# An antibody Fv on the helical face of a ParE-like toxin

The surface covered by this antibody Fv was mostly helical, with oily side chains set among charged ones and a short strand running alongside. It belonged to a bacterial ParE-like toxin domain-containing protein. Every structure and binding effect described here was computed, not measured.

Target sequence: MKIRRSASFFKDYKNLPAQIQIRADKQLLSLVENPKHPSLRIKKLRGTDIFEIRVTQGYRLTFKIEKEFLILRRIGTHDLLKQEGRR

Starting design: VH: EVQLVESGAEVKKPGSSVKVSCKASGDTRSYYVLSWVRQAPGQGLEWMGGIYSNNGYINYAQKFQGRVTITADESTSTAYMELSSLRSEDTAVYYCARRPLLFLLNPEELKISEVWGQGTTVTVSS VL: QSALTQPASVSGSLGQSVTISCTGSSSYIGDDNLVSWYQQHPGKAPNLMIYDSTRASGVSNRFSGSKSGNTASLTISGLQAEDEADYYCSSESETTPPVFGGGTKLTVL

Backbone model:
Amino acid sequence: MKIRRSASFFKDYKNLPAQIQIRADKQLLSLVENPKHPSLRIKKLRGTDIFEIRVTQGYRLTFKIEKEFLILRRIGTHDLLKQEGRR
Amino acid sequence: EVQLVESGAEVKKPGSSVKVSCKASGDTRSYYVLSWVRQAPGQGLEWMGGIYSNNGYINYAQKFQGRVTITADESTSTAYMELSSLRSEDTAVYYCARRPLLFLLNPEELKISEVWGQGTTVTVSS
Amino acid sequence: QSALTQPASVSGSLGQSVTISCTGSSSYIGDDNLVSWYQQHPGKAPNLMIYDSTRASGVSNRFSGSKSGNTASLTISGLQAEDEADYYCSSESETTPPVFGGGTKLTVL
Repeated sequence: MKIRRSASFFKDYKNLPAQIQIRADKQLLSLVENPKHPSLRIKKLRGTDIFEIRVTQGYRLTFKIEKEFLILRRIGTHDLLKQEGRR
Repeated sequence: EVQLVESGAEVKKPGSSVKVSCKASGDTRSYYVLSWVRQAPGQGLEWMGGIYSNNGYINYAQKFQGRVTITADESTSTAYMELSSLRSEDTAVYYCARRPLLFLLNPEELKISEVWGQGTTVTVSS
Repeated sequence: QSALTQPASVSGSLGQSVTISCTGSSSYIGDDNLVSWYQQHPGKAPNLMIYDSTRASGVSNRFSGSKSGNTASLTISGLQAEDEADYYCSSESETTPPVFGGGTKLTVL
């Protein structure tokens, strides 16, 4: 599985608090190596082709899968994920 | 590949300050975390603080808050750690260590790495 | 005094396996804590071995890390003479800045 980053993801990641960037790196490595790892808590957002994983209790990451690519969409607080689900 | 070279050994008197430099060379990525870690003779490792290159955020260990200042000069790829009000207990080897933030530039090279400087011996004696 | 407790020393024979433990409260070793392991030979800088159960680049698969409850463990299999060193765990989280354990001296017999 290969990773692609959206422009929005790059901006989101760059603006994260420093400790969240470290956690995001770890969770993304787990996603690539073992997507069934329980700490990821992968779920599909209702009515979409967008997936969510847990970065920390307050931070989430969204992505979608196209062929062999995992397209990173957004990373941020829980309120960000509400916006992802409405589109 | 990044290499870190620290400034030379220092002998200081109590109450003075020391400033250690850590110069990066080689594959100097724009996005990294650089930490300062010290080790007193015969003792374990002690994290002092770190700087995040993407936004300049600095985090200090509570023990050193108010005595340590971490800075970086992007134009020379050099980070600095200054420790003030030195005491004999500050006698230690001071290391810098650098870890890339993985998901900003090179998605094909998703490998965990951390590079350490050779250490700077600071001796505080009267 | 250390927020992370390691045994002072551990020993094992060539070719055997050893496990080094690192314990702390749930604030230091819990689900959201990133626990790392470092190896340090005398007179040398530490070397990152394990980053939250993932081996660092170039580290032998003889080294593995795990975490369960409030204990993190470094397991070294197929002990070799060069594995004789000091080993440190470290922990950090969103709310807890990095801290190191007191270190464990591994002796290879």

Binder residues carry a VH or VL label, and all others belong to the target. Numbering runs sequentially along each chain and follows no antibody scheme. Each variant was built on, and compared with, the best design up to that point, called the working design.

## CDR-H2 and CDR-L2 along the helix

For VH Y52→F, predicted affinity was higher than that of the starting design. Both rings lay against target A18 and I22, so this CDR-H2 mutation removed a hydroxyl while preserving the packing. Those nonpolar partners probably suited a ring with no polar group to satisfy. The mutation entered the working design.

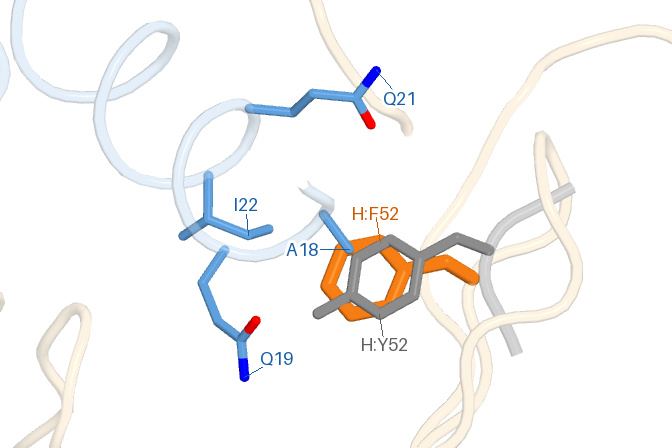
VH Y52→F beside target A18, Q19, Q21 and I22, with the old side chain in gray, the new one in orange and target residues in blue. In every panel, a dashed line is a polar contact in that particular model; a bond that most other predictions lack is treated as absent in the text.

The VH Y57→V variant was predicted to bind about as well as the working design. In CDR-H2, tyrosine had covered A18 and Q19 and hydrogen-bonded to Q19, whereas valine only grazed A18. New packing between VH L110 and target L29 may have offset the loss. Tyrosine stayed.

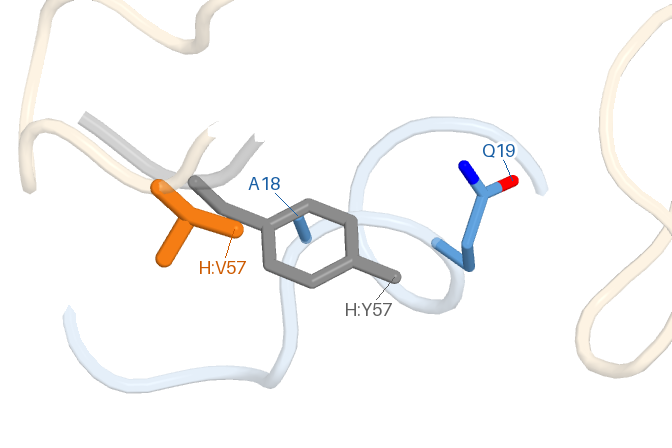
VH Y57→V beside target A18 and Q19.

Next to the working design, VL T54→Y bound about equally well in the model. This CDR-L2 threonine had touched and hydrogen-bonded to E33. Tyrosine gave up the bond but rested on both L29 and E33, apparently an even trade. It was not kept.

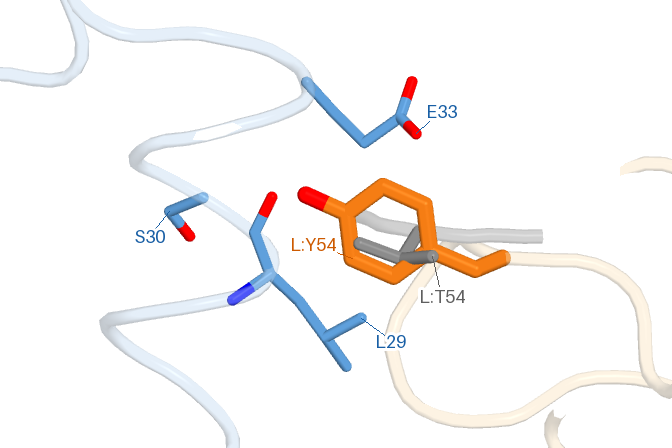
VL T54→Y with target L29, S30 and E33.

## CDR-H3 and neighboring CDR-H2

With VH F103→L, modelled binding strengthened. This CDR-H3 phenylalanine had sat among F9, Y13, D25, L28 and L72, with a backbone hydrogen bond to R5. Leucine exchanged L72 for A24 and added a backbone hydrogen bond to D25. Elsewhere, VH L110 reached L28, while VL D31 lost its salt bridge to R41. The smaller, still oily side chain may have let the loop settle more comfortably. Leucine was carried forward.

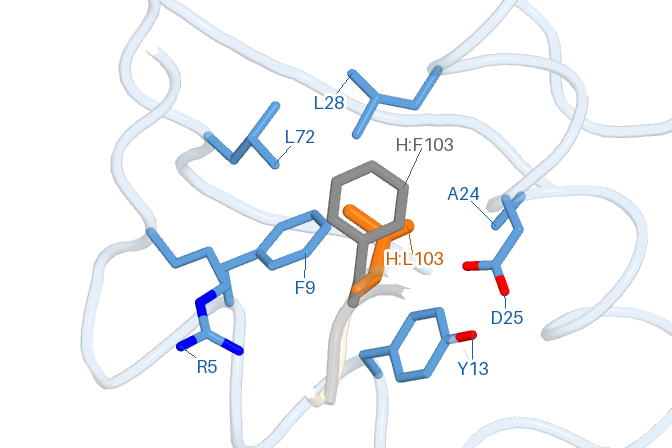
VH F103→L among target R5, F9, Y13, A24, D25, L28 and L72.

VH L104→A produced roughly equivalent predicted binding. Alanine retained the backbone hydrogen bond to R5 and the contact with Y13, but fell short of F10 and K14. Meanwhile, VH Y31 gained a hydrogen bond to K14, and the backbones of VH E108 and target I3 paired up, perhaps compensating. The working design kept leucine.

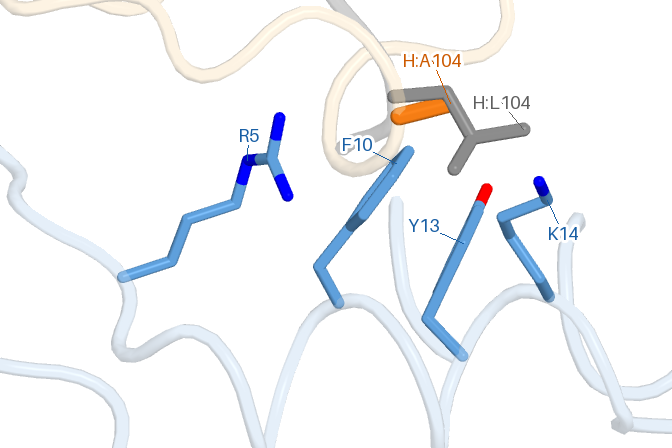
VH L104→A with target R5, F10, Y13 and K14.

Introducing VH Y57→L decreased the computed affinity. Leucine only brushed A18 and lost tyrosine's packing and hydrogen bond with Q19, although VH N54 gained a hydrogen bond to Q21. Valine had shed the same contacts without a clear penalty in an earlier working design, so their loss alone does not explain the result. Tyrosine again stayed.

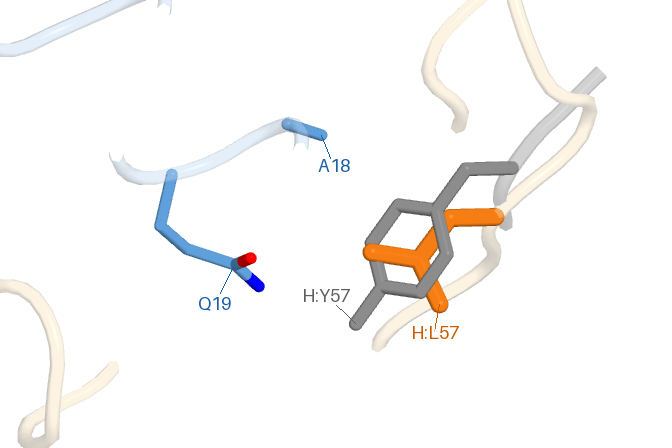
VH Y57→L beside target A18 and Q19.

For VH L103→N, predicted affinity was lower. Asparagine still touched F9 and Y13 and added a side-chain hydrogen bond to D25, but the packing against A24, D25 and L28 disappeared, as did the backbone bond to R5. VH Y57 also lost its hydrogen bond to Q19. An amide is costly to pull out of water, and this largely oily site probably could not repay it. Leucine remained.

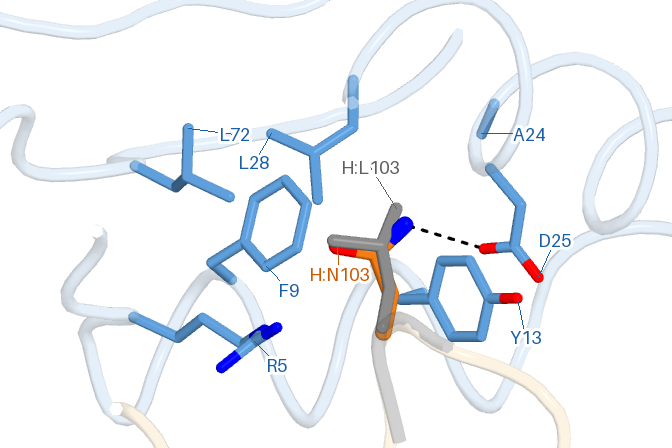
VH L103→N among target R5, F9, Y13, A24, D25, L28 and L72.

## Around target I20, I22 and K26

The VL E94→Y variant was predicted to bind worse. In CDR-L3, glutamate had leaned on I20. Tyrosine instead met Q19, R23 and T56, and VH L104 lost touch with K14. The ring may have nudged the binder into a poorer fit despite its extra neighbors. It was set aside.

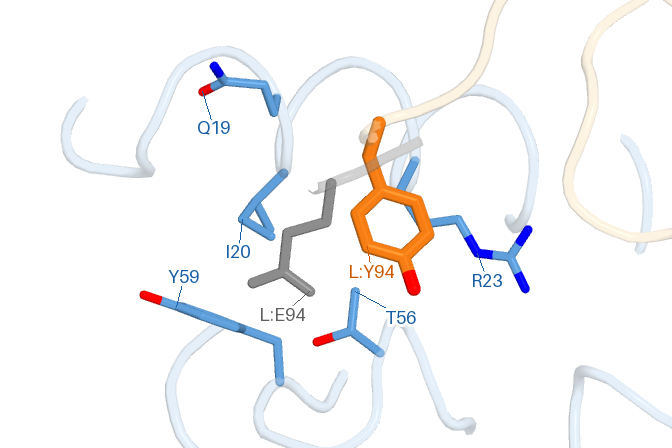
VL E94→Y with target Q19, I20, R23, T56 and Y59.

Compared with the working design, VL L34→F bound far worse in the model. This CDR-L1 leucine had rested against K26, and phenylalanine reached I22 as well. VH Y31 gained a hydrogen bond to K14, and VH I112 met L29. Within CDR-L1, however, VL D31 lost its backbone hydrogen bond to R23 and VL D32 its salt bridge to R54. The bulky ring plausibly displaced its own loop, and it was not kept.

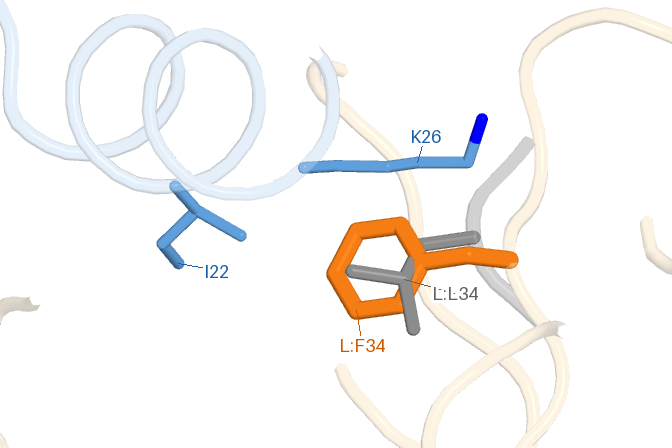
VL L34→F beside target I22 and K26.

When VH V33→Y was applied, predicted binding weakened sharply. This CDR-H1 valine had made no lasting contact with the target, and with tyrosine the complex could not be modelled reliably. A large ring may have crowded the neighboring loops, but there were no trustworthy contacts to confirm that. Valine stayed.

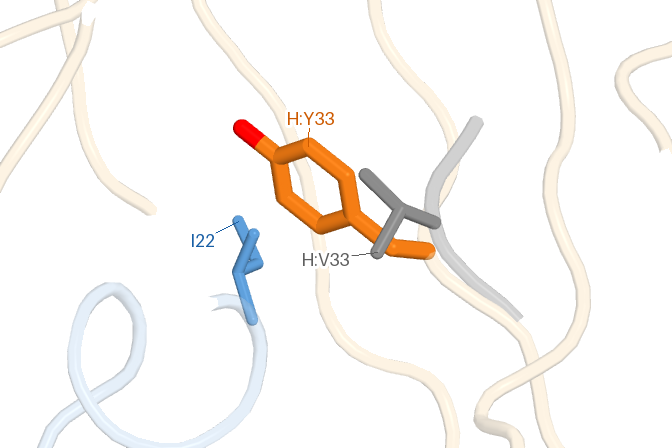
VH V33→Y with target I22.

VL L34→I produced tighter predicted binding. Like phenylalanine, isoleucine added I22 to the existing K26 contact, but it did so without costing CDR-L1 its polar bonds. VH Y31 also gained a hydrogen bond to K14, and VH N54 gained one to the K14 backbone. Isoleucine is the size of leucine but branches closer to the main chain, which suggests that this site rewarded a change of shape without added bulk. It joined the working design.

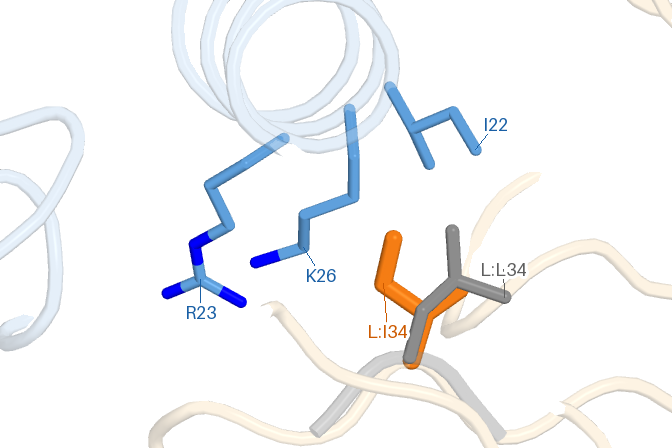
VL L34→I beside target I22, R23 and K26.

## CDR-L2 near E33 and CDR-H3 near the strand

Introducing VL T54→Y into this updated working design decreased its predicted affinity. Tyrosine again gave up threonine's hydrogen bond to E33, this time lying across L29, S30 and E33 and hydrogen-bonding to S30. VH N54 lost its recently gained bond to the K14 backbone. That distant loss may be why a previously neutral mutation now carried a cost. Threonine remained.

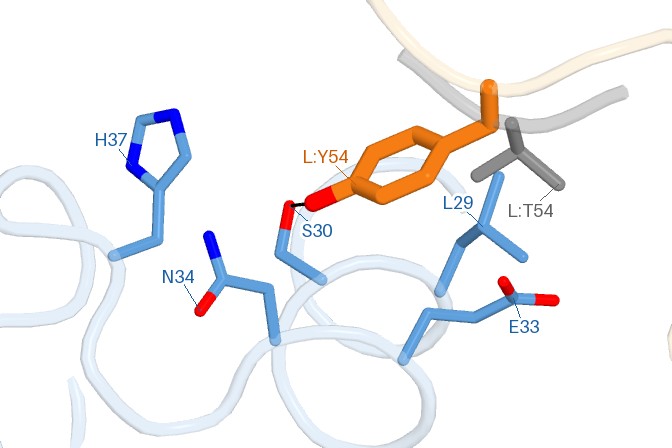
VL T54→Y with target L29, S30, E33, N34 and H37.

For VH P107→T, computed affinity was higher. This CDR-H3 proline had pressed against I3 and R5, whereas threonine made a backbone hydrogen bond to R5. VH L102 gained a backbone bond to R5 too, and VH E108 settled against K2 and F69. Proline restricts the main chain and lacks an amide hydrogen, so removing it probably helped the loop fit along the target strand. Threonine was carried forward.

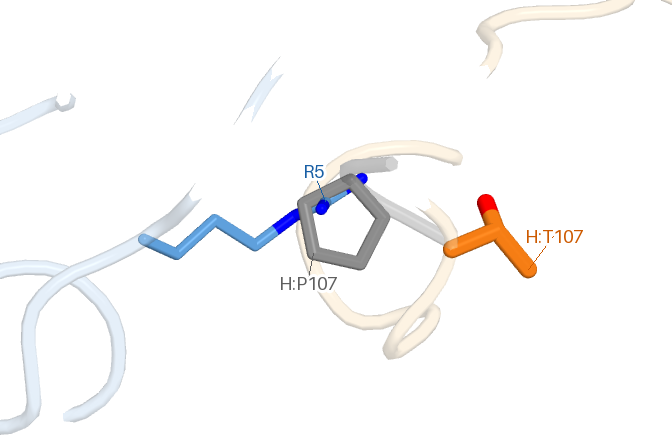
VH P107→T beside target R5, with the old binder laid onto the new pose.

The VH R99→E variant was expected to bind worse. At the base of CDR-H3, both side chains merely skimmed I22, so direct contacts explain little. Reversing the charge may have disturbed the surrounding loops, consistent with VH N54 losing its hydrogen bond to the K14 backbone. Arginine stayed.

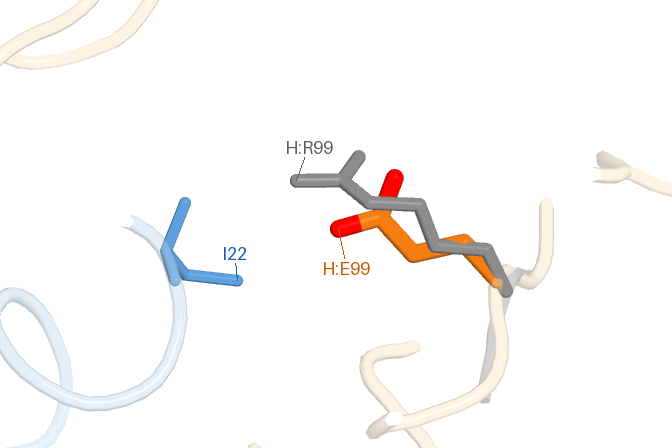
VH R99→E with target I22.

Set against the working design, VL S53→N bound about equally well in the model. This CDR-L2 serine had only glanced off E33, while asparagine hydrogen-bonded to S30. Such a bond may simply have replaced one to water, bringing little net gain. Serine was retained.

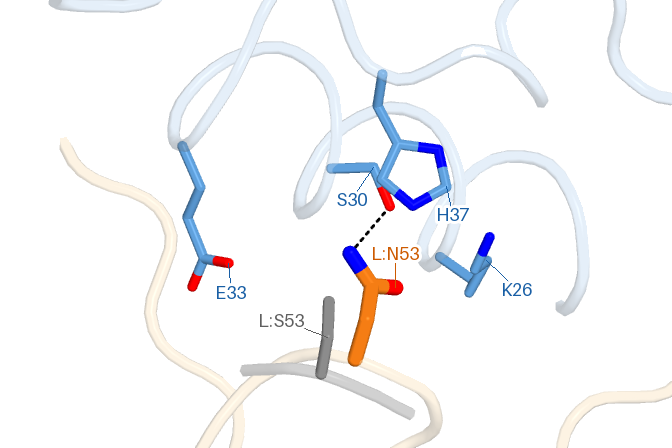
VL S53→N with target K26, S30, E33 and H37.

With VH T107→A, predicted binding was essentially unchanged. Alanine made the same backbone hydrogen bond to R5, supporting the idea that the earlier gain came from removing proline and owed little to threonine's side chain. The working design kept threonine.

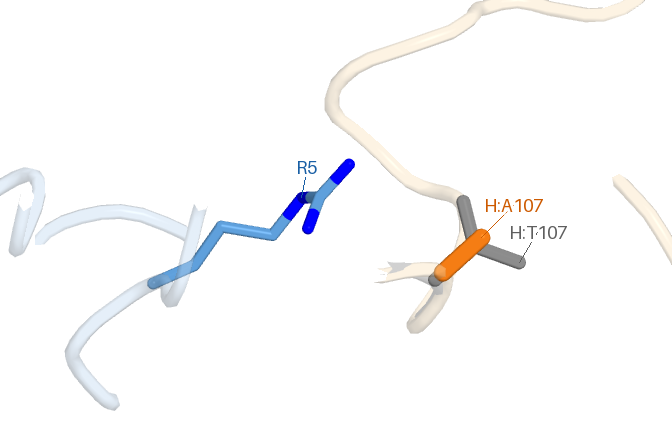
VH T107→A beside target R5.

## The whole interface

The best design overall carried VH Y52→F + VH F103→L + VH P107→T + VL L34→I. It was predicted to bind far better than the start, and its interface was modelled with confidence.

Final design: VH: EVQLVESGAEVKKPGSSVKVSCKASGDTRSYYVLSWVRQAPGQGLEWMGGIFSNNGYINYAQKFQGRVTITADESTSTAYMELSSLRSEDTAVYYCARRPLLLLLNTEELKISEVWGQGTTVTVSS VL: QSALTQPASVSGSLGQSVTISCTGSSSYIGDDNIVSWYQQHPGKAPNLMIYDSTRASGVSNRFSGSKSGNTASLTISGLQAEDEADYYCSSESETTPPVFGGGTKLTVL

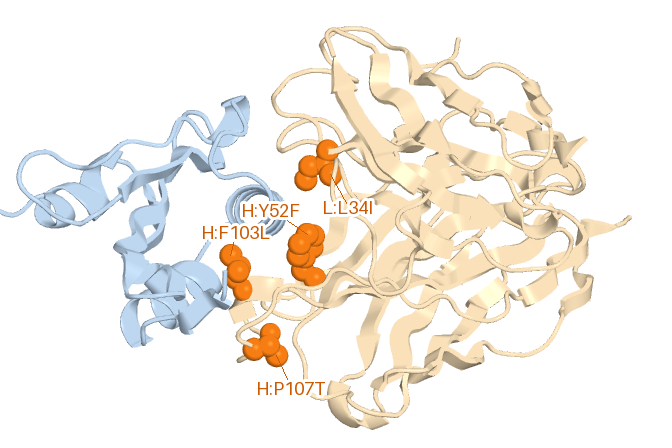
The final complex, with the target in pale blue, the binder in pale orange and the side chains that differ from the start as orange spheres.

The predictions favored a CDR-H3 that combined oily packing with backbone hydrogen bonds to R5, D25 and I3. At VH 103, leucine suited the patch around F9, Y13, A24 and L28 better than a ring or an amide, while VH L102, VH L110 and VH I112 covered nearby L29. VH 107 did best with a small residue other than proline, and VH 104 tolerated alanine.

Along the helix, the models preferred phenylalanine at VH 52 against A18 and I22, and isoleucine at VL 34 against I22 and K26. Acidic side chains met the target's positive charges: VL D32 paired with R23 and R54, VL D52 with K26, and VH E108 with R4.

The predictions argued most strongly against aromatic bulk at VL 34 and VH 33. They also disfavored tyrosine at VL 94, leucine at VH 57 and charge reversal at VH 99, while tyrosine at VL 54 was neutral at best. Overall, they favored nonpolar side chains just large enough to fit, with the surrounding hydrogen bonds and salt bridges left largely intact.